Q: A tryptophan sits among arginines on a helix of this target, a PepSY domain-containing protein from Bryobacterales. What suits such a site in an antibody Fv?

The target: MDSGSISPVVTSLAASAANSPKPSERMTEHRELIQAVRALNGAEVFGQDEELTFQLDRDTHRPVLRIVDRKTGEVLKQVPPESVLRWARRLNTP

The starting Fv: VH: EVQLVESGGGLVQPGGSLRLSCAASGFDIGIFIMNWVRQAPGKGLEWVSWIIPLFNLTYYADSVKGRFTISRDNAKNSLSLQMNSLRDEDTAVYYCARESSDSDEYDLSVWGQGTTVTVSS VL: DIQMTQSPSSVSASVGDRVTITCRASQGIGNYLAWYQQKPGKAPKFLIYAASSLQSGVPSRFSGSGSGTDFTLTISSLQPEDFATYYCLQLLSFSWTFGGGTKVEIK

In silico complex, binder last:
Amino acid sequence: MDSGSISPVVTSLAASAANSPKPSERMTEHRELIQAVRALNGAEVFGQDEELTFQLDRDTHRPVLRIVDRKTGEVLKQVPPESVLRWARRLNTP
Amino acid sequence: EVQLVESGGGLVQPGGSLRLSCAASGFDIGIFIMNWVRQAPGKGLEWVSWIIPLFNLTYYADSVKGRFTISRDNAKNSLSLQMNSLRDEDTAVYYCARESSDSDEYDLSVWGQGTTVTVSS
Amino acid sequence: DIQMTQSPSSVSASVGDRVTITCRASQGIGNYLAWYQQKPGKAPKFLIYAASSLQSGVPSRFSGSGSGTDFTLTISSLQPEDFATYYCLQLLSFSWTFGGGTKVEIK
């Protein structure tokens, strides 16, 4: 596990797969989902006129992911978090 | 009751063209990664193509690249596989398959029954 | 492309036998491997994801193991309905690759 020192992507190399408790697993999943949103937007897979947005529902704390029109802010489609993760993974596969 | 139903198979001569369809029910095809997989008579499974229909991102096996085109029809919740310049070795049962929605599962979890393409002179 | 070498190509077995099928990847694929069962004239049936996780509804006599390059599907006590062809599938790369299949036949 990286402690903010030398190599931000080295953890899996040094000791194979670090481990953590269940609450940090949930925070890790949100972190991964936010990274996936940034990757999909950075690759412009929705074109230049649309983007994927990430929000947490204030009451349930569940991720809400929407494709929106950049110019109008109109919500075009809500998409499941698991789809977003899978799409981003496919884009990053060698 | 998630289902995939392929259609459009038939007999075609070498060099000909054929268009297969895959109709989806029970889910929105646009948000899943969808695949075509084929199986020649008496042979194993061969992956053909995948698509992320929502933004039309596609990829093809080298054996079909340039000849086959996978596409979607979101209005009909369906996929198409346009097959051009067909060869004898394209003879197979063609399956449409959906990847799992669970981000931890990496699989082709839902399959259609297949449609048969025969390329014969 | 990642090549998947599946062995044996066929095995003759009796009901109650333990059957072991292997797949070897030409490079490391982590746990991005699935197993499928196919009976003649039918579409493949999904059995195992992530190398070792059983799909819901799959009997517990099926198990998967391995990571990296070497993977195993085991049927602990073969039943009449298990006579079929089994395929592994690597899911790491864009170009997905099936193993060549293992036909499990009645002895």

A: The structures and binding effects here are plausible, but they come from computation, not measurement. Numbering runs sequentially along each chain.

Q: What happens with light-chain F94R, where phenylalanine rests against target R90 and T93?

A: Predicted affinity rises sharply, and this becomes the working design. Arginine hydrogen-bonds to the backbone of target L91 and T93 and lies against T93 and P94. Its long, positive side chain probably suits the exposed carbonyls at the helix's end.

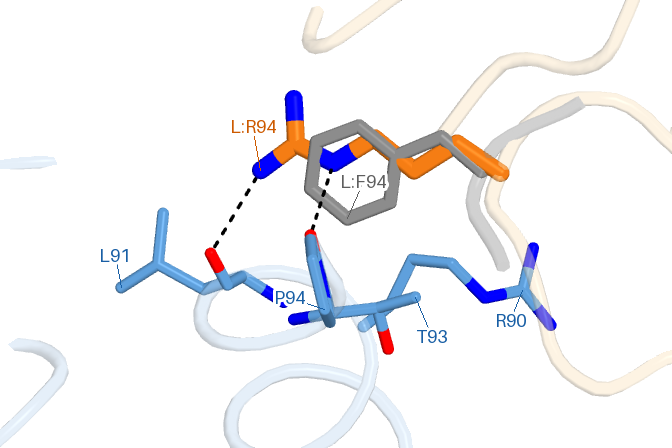
Light-chain F94R, with the old side chain gray, the new one orange and target R90, L91, T93 and P94 blue. Throughout, dashed lines are the polar contacts of just the one model drawn; the text follows the consensus of the predictions, so the two can differ.

Q: The next round pairs light-chain R94N with heavy-chain F55L, whose phenylalanine touches target V45, F46 and W87. How does it fare?

A: The pair is predicted to weaken binding and is dropped. Leucine keeps the same partners with less surface. Asparagine bonds to the backbone of target R90 and T93 but misses P94. Either shortening could be responsible.

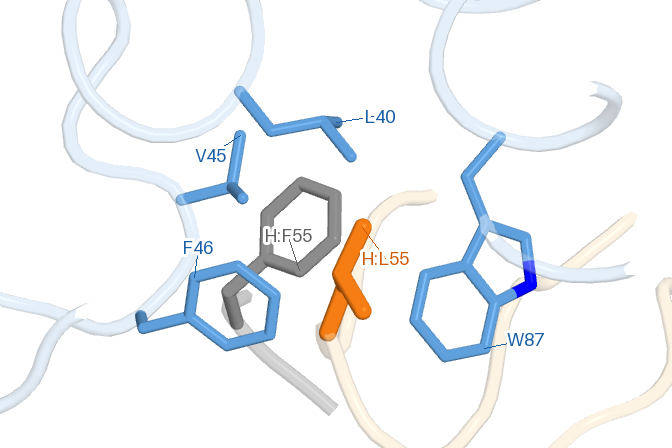
Heavy-chain F55L beside target L40, V45, F46 and W87.

Q: Heavy-chain I52 contacts target W87 and R90, while heavy-chain L54 meets F46, I67, K77 and W87. What about I52Y with L54V?

A: Predicted affinity falls steeply, so neither stays. No reliable bound arrangement emerges, leaving crowding by tyrosine or a gap beside valine as guesses.

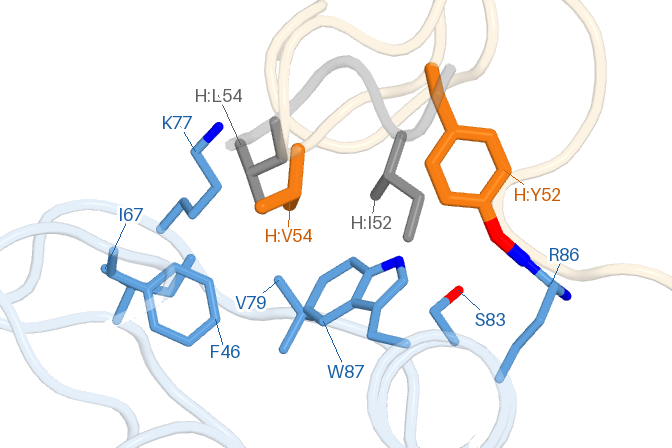
Heavy-chain I52Y and L54V with target F46, I67, K77 and W87.

Q: And the smaller heavy-chain I52V, with light-chain R94L replacing the arginine at the target helix's end?

A: This is expected to reduce affinity greatly and is set aside. The complex cannot be modelled with confidence, though leucine's side chain has no way to supply arginine's hydrogen bonds.

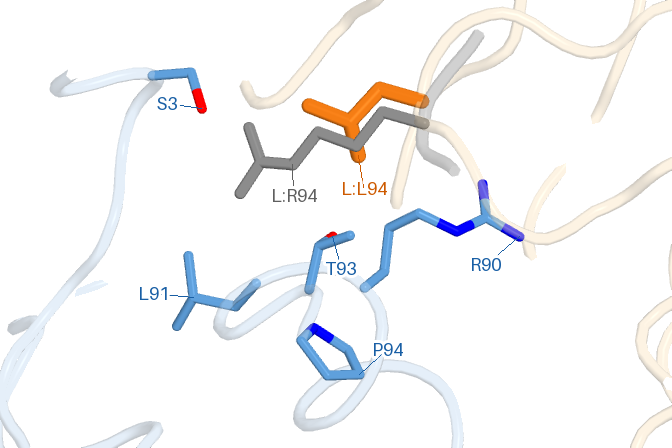
Light-chain R94L near target R90, L91, T93 and P94.

Q: Heavy-chain S100 has a backbone hydrogen bond with target R86. What if S100T accompanies light-chain R94F?

A: Predicted affinity falls far below that of the working design, which stands. The pose is uncertain. Undoing the first round probably explains much of the loss, obscuring threonine's effect.

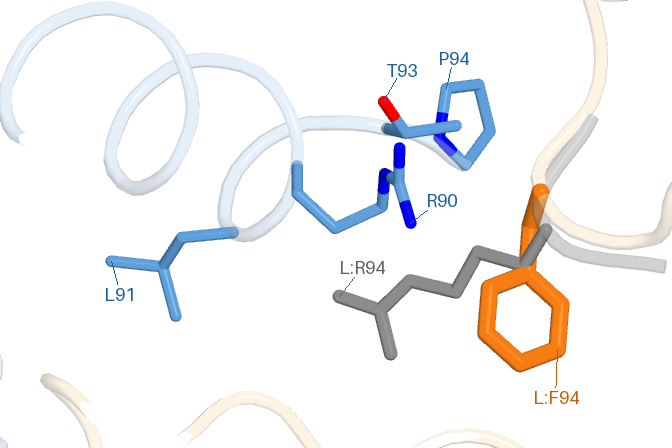
Light-chain R94F laid onto the earlier design's pose, with target R90, L91, T93 and P94.

Q: How about heavy-chain S100R and S101Y, the latter replacing a serine that grazes target E82?

A: They are predicted to weaken binding and are not kept. Arginine retains the backbone bond, and tyrosine meets target P80 and E82. However, heavy-chain D102 loses its bond to target R86, and heavy-chain S103 leaves L85, suggesting that the bulk disturbs the loop.

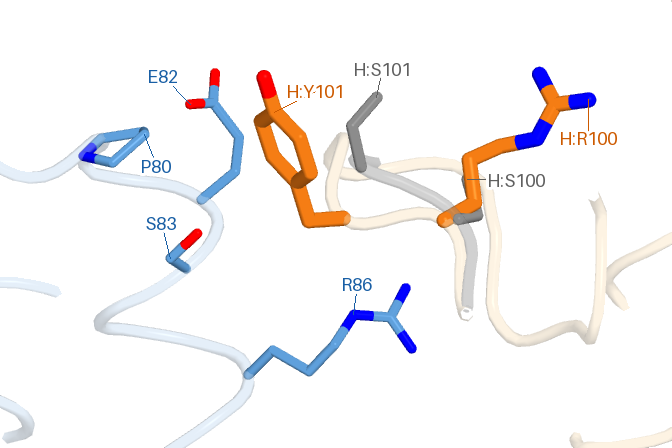
Heavy-chain S100R and S101Y with target P80, E82, S83 and R86.

Q: Light-chain L92 only brushes target T93, as light-chain W96 does R90. What do L92H and W96F do?

A: They are expected to enhance affinity, and both join the working design. Phenylalanine settles against target R90, while histidine only skims R89 and T93. The smaller ring at light-chain 96 may fit better, but neither substitution appears alone.

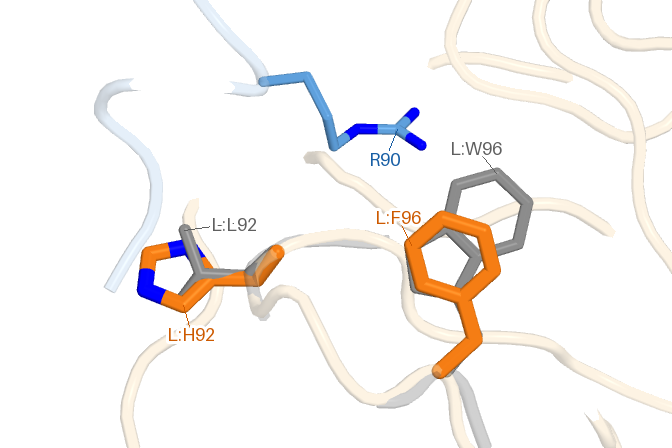
Light-chain L92H and W96F with target R90.

Q: Heavy-chain W50 lies against target R90, and light-chain Y32 against R89. What follows from W50Q with Y32M?

A: A large fall in predicted affinity, so both rings stay. Glutamine hydrogen-bonds to target R90, but methionine finds no lasting contact. Aromatic faces probably support these arginines better than flexible side chains do.

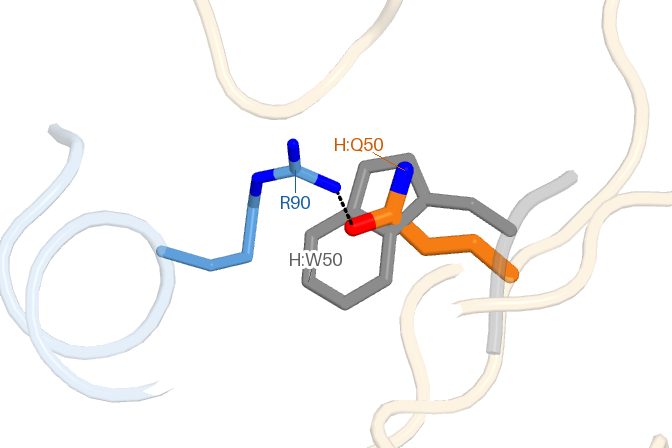
Heavy-chain W50Q beside target R90.

Q: Heavy-chain I31 touches target P80 and has a backbone bond with S83. What about I31D with light-chain R94N?

A: Predicted affinity is about level, and the working design is unchanged. Aspartate keeps those contacts and adds a salt bridge to target K77, while asparagine gives up target L91 and P94. A gain and a loss may cancel.

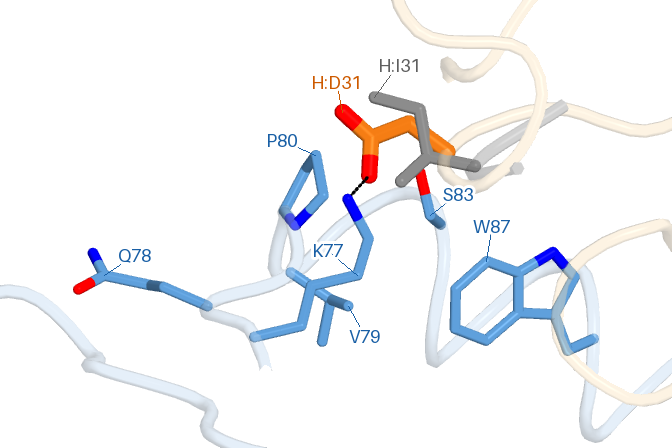
Heavy-chain I31D with target K77, P80, S83 and W87.

Q: Next come heavy-chain S101D, near target E82, and heavy-chain E105R, where glutamate has a backbone bond with target R86. Do the charges matter?

A: Expected affinity hardly moves, and neither is adopted. Aspartate remains marginal and arginine keeps the backbone bond, which plausibly depends little on the side chain.

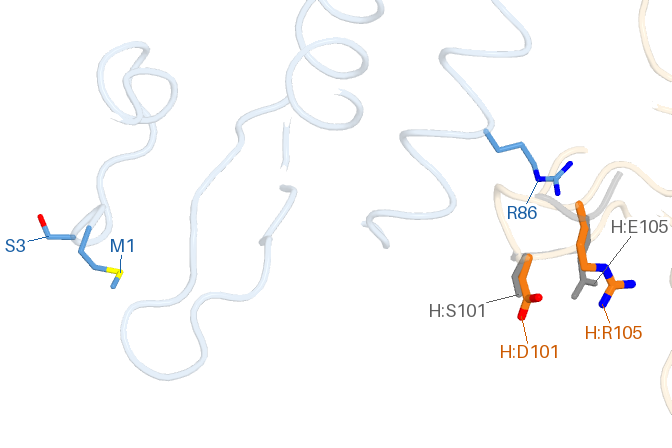
Heavy-chain S101D and E105R with target M1, S3 and R86.

Q: Heavy-chain F32 has no stable contact, whereas its neighbour I33 touches target R86, W87 and R90. How do F32Y and I33W fare?

A: They are predicted to weaken binding greatly and are discarded. Tyrosine stays unengaged and tryptophan keeps isoleucine's partners, but heavy-chain D28 loses its salt bridge to target K77, and heavy-chain I31 leaves P80 and S83. The large ring may displace the loop.

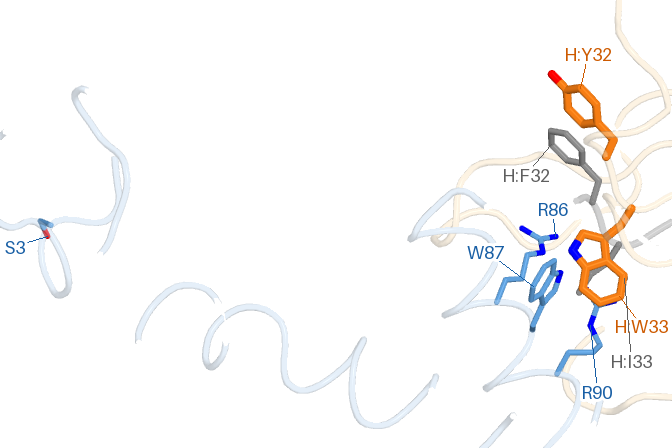
Heavy-chain F32Y and I33W with target R86, W87 and R90.

Q: What of heavy-chain L54F, in the patch around target F46 and W87, with light-chain R94P at the helix's end?

A: Predicted affinity falls a long way, and neither carries forward. Phenylalanine adds target V79, but heavy-chain F55 loses W87. Proline touches target T93 and P94 without hydrogen bonds. Both substitutions could contribute.

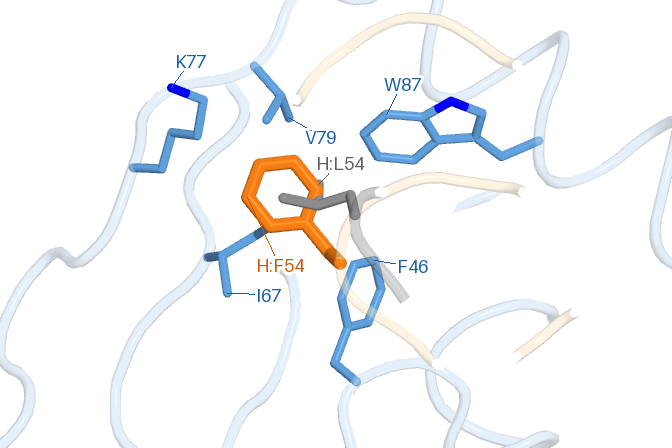
Heavy-chain L54F among target F46, I67, K77, V79 and W87.

Q: Suppose heavy-chain F32Y and S101D come together, at positions with little or no target contact?

A: Predicted binding is essentially unchanged, and the working design stays. Neither new side chain engages further. This points to heavy-chain I33W as the likelier cause of the earlier loss with F32Y.

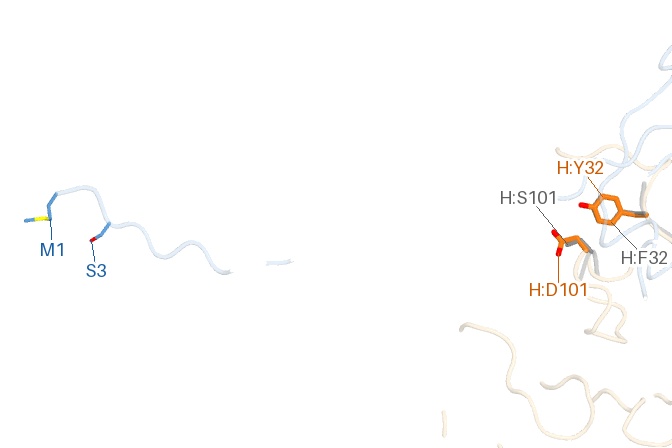
Heavy-chain F32Y and S101D with target M1 and S3.

Q: And heavy-chain L54W with S101K, replacing the leucine against target W87 and the serine near E82?

A: The combination is expected to reduce affinity and is left behind. Lysine touches target E82. Tryptophan reaches target L76 and hydrogen-bonds to E50 but loses W87, so it may be too large for leucine's place.

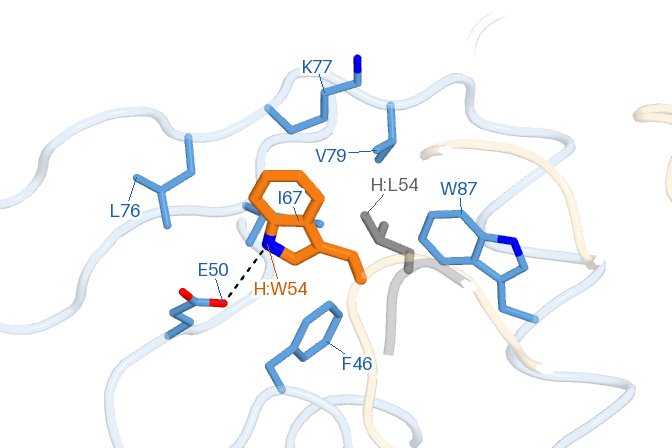
Heavy-chain L54W with target F46, E50, I67, L76, K77 and W87.

Q: Heavy-chain I31D returns beside target P80, now with heavy-chain D102E, where aspartate has a backbone bond to target R86. What results?

A: Predicted affinity rises, and both enter the working design. Heavy-chain D31 again bridges to target K77. Glutamate keeps the backbone bond, though it lies near the like-charged target E82. The bridge may pay off now that light-chain R94 is retained, but glutamate could also contribute.

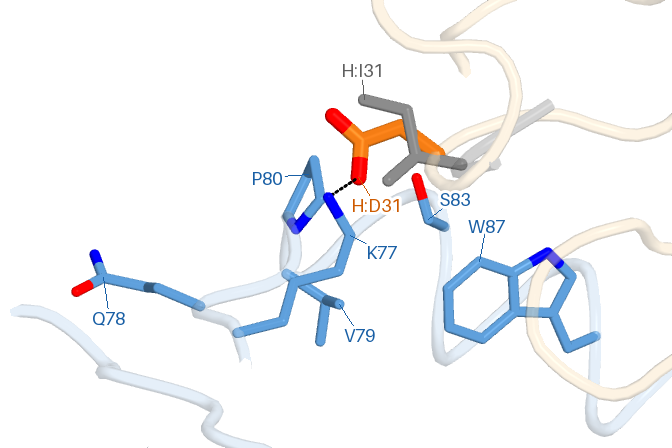
Heavy-chain I31D near target K77, V79, P80 and S83.

Q: What about heavy-chain E102W at that glutamate, with heavy-chain L54H in the hydrophobic patch?

A: They are predicted to weaken binding substantially and are rejected. Histidine loses target W87. Tryptophan keeps the backbone bond and meets target E82, but heavy-chain S103 no longer nestles against E82 and R86. Polarity in the patch and bulk in the loop may both cost.

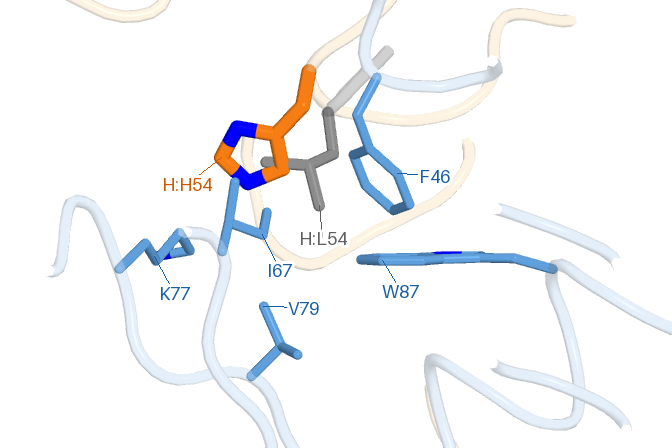
Heavy-chain L54H with target F46, I67, K77, V79 and W87.

Q: Which design ranks highest overall?

A: The one with heavy-chain I31D and D102E and light-chain L92H, F94R and W96F. Its predicted affinity is far above the start's, and its interface is modelled confidently.

Its sequence: VH: EVQLVESGGGLVQPGGSLRLSCAASGFDIGDFIMNWVRQAPGKGLEWVSWIIPLFNLTYYADSVKGRFTISRDNAKNSLSLQMNSLRDEDTAVYYCARESSESDEYDLSVWGQGTTVTVSS VL: DIQMTQSPSSVSASVGDRVTITCRASQGIGNYLAWYQQKPGKAPKFLIYAASSLQSGVPSRFSGSGSGTDFTLTISSLQPEDFATYYCLQLHSRSFTFGGGTKVEIK

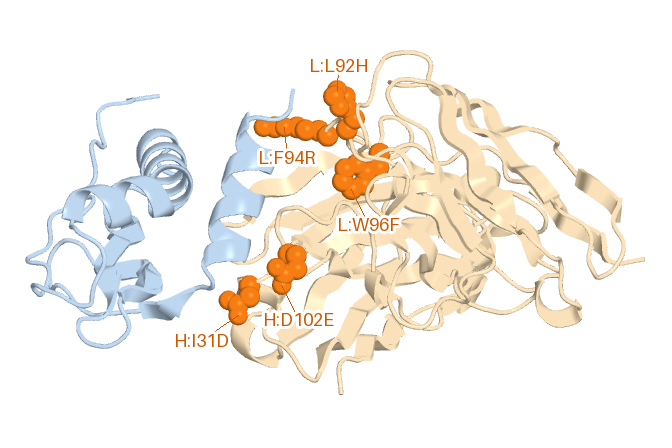
The whole final complex, with the target pale blue, the binder pale orange and side chains that differ from the start as orange spheres.

Q: So what does this target want from a binder?

A: Most clearly, the predictions favor arginine at light-chain 94, bonding to the backbone at the helix's end. Around the target's arginines they favor aromatic rings, with heavy-chain W50 and light-chain F96 at R90 and light-chain Y32 at R89. Acidic partners complete the polar side: heavy-chain E99, never varied, pairs with target R86 and R90, and heavy-chain D28 and D31 with K77.

Around target W87 and F46, they favor closely fitting hydrophobic side chains, namely heavy-chain I33, I52, L54 and F55. Heavy-chain 32, 101 and 105 appear more tolerant. The things to avoid are rings at heavy-chain 33, 52 or 54, extra bulk across heavy-chain 100 to 102, and loss of the light-chain 94 hydrogen bonds, though most of these warnings rest on paired substitutions.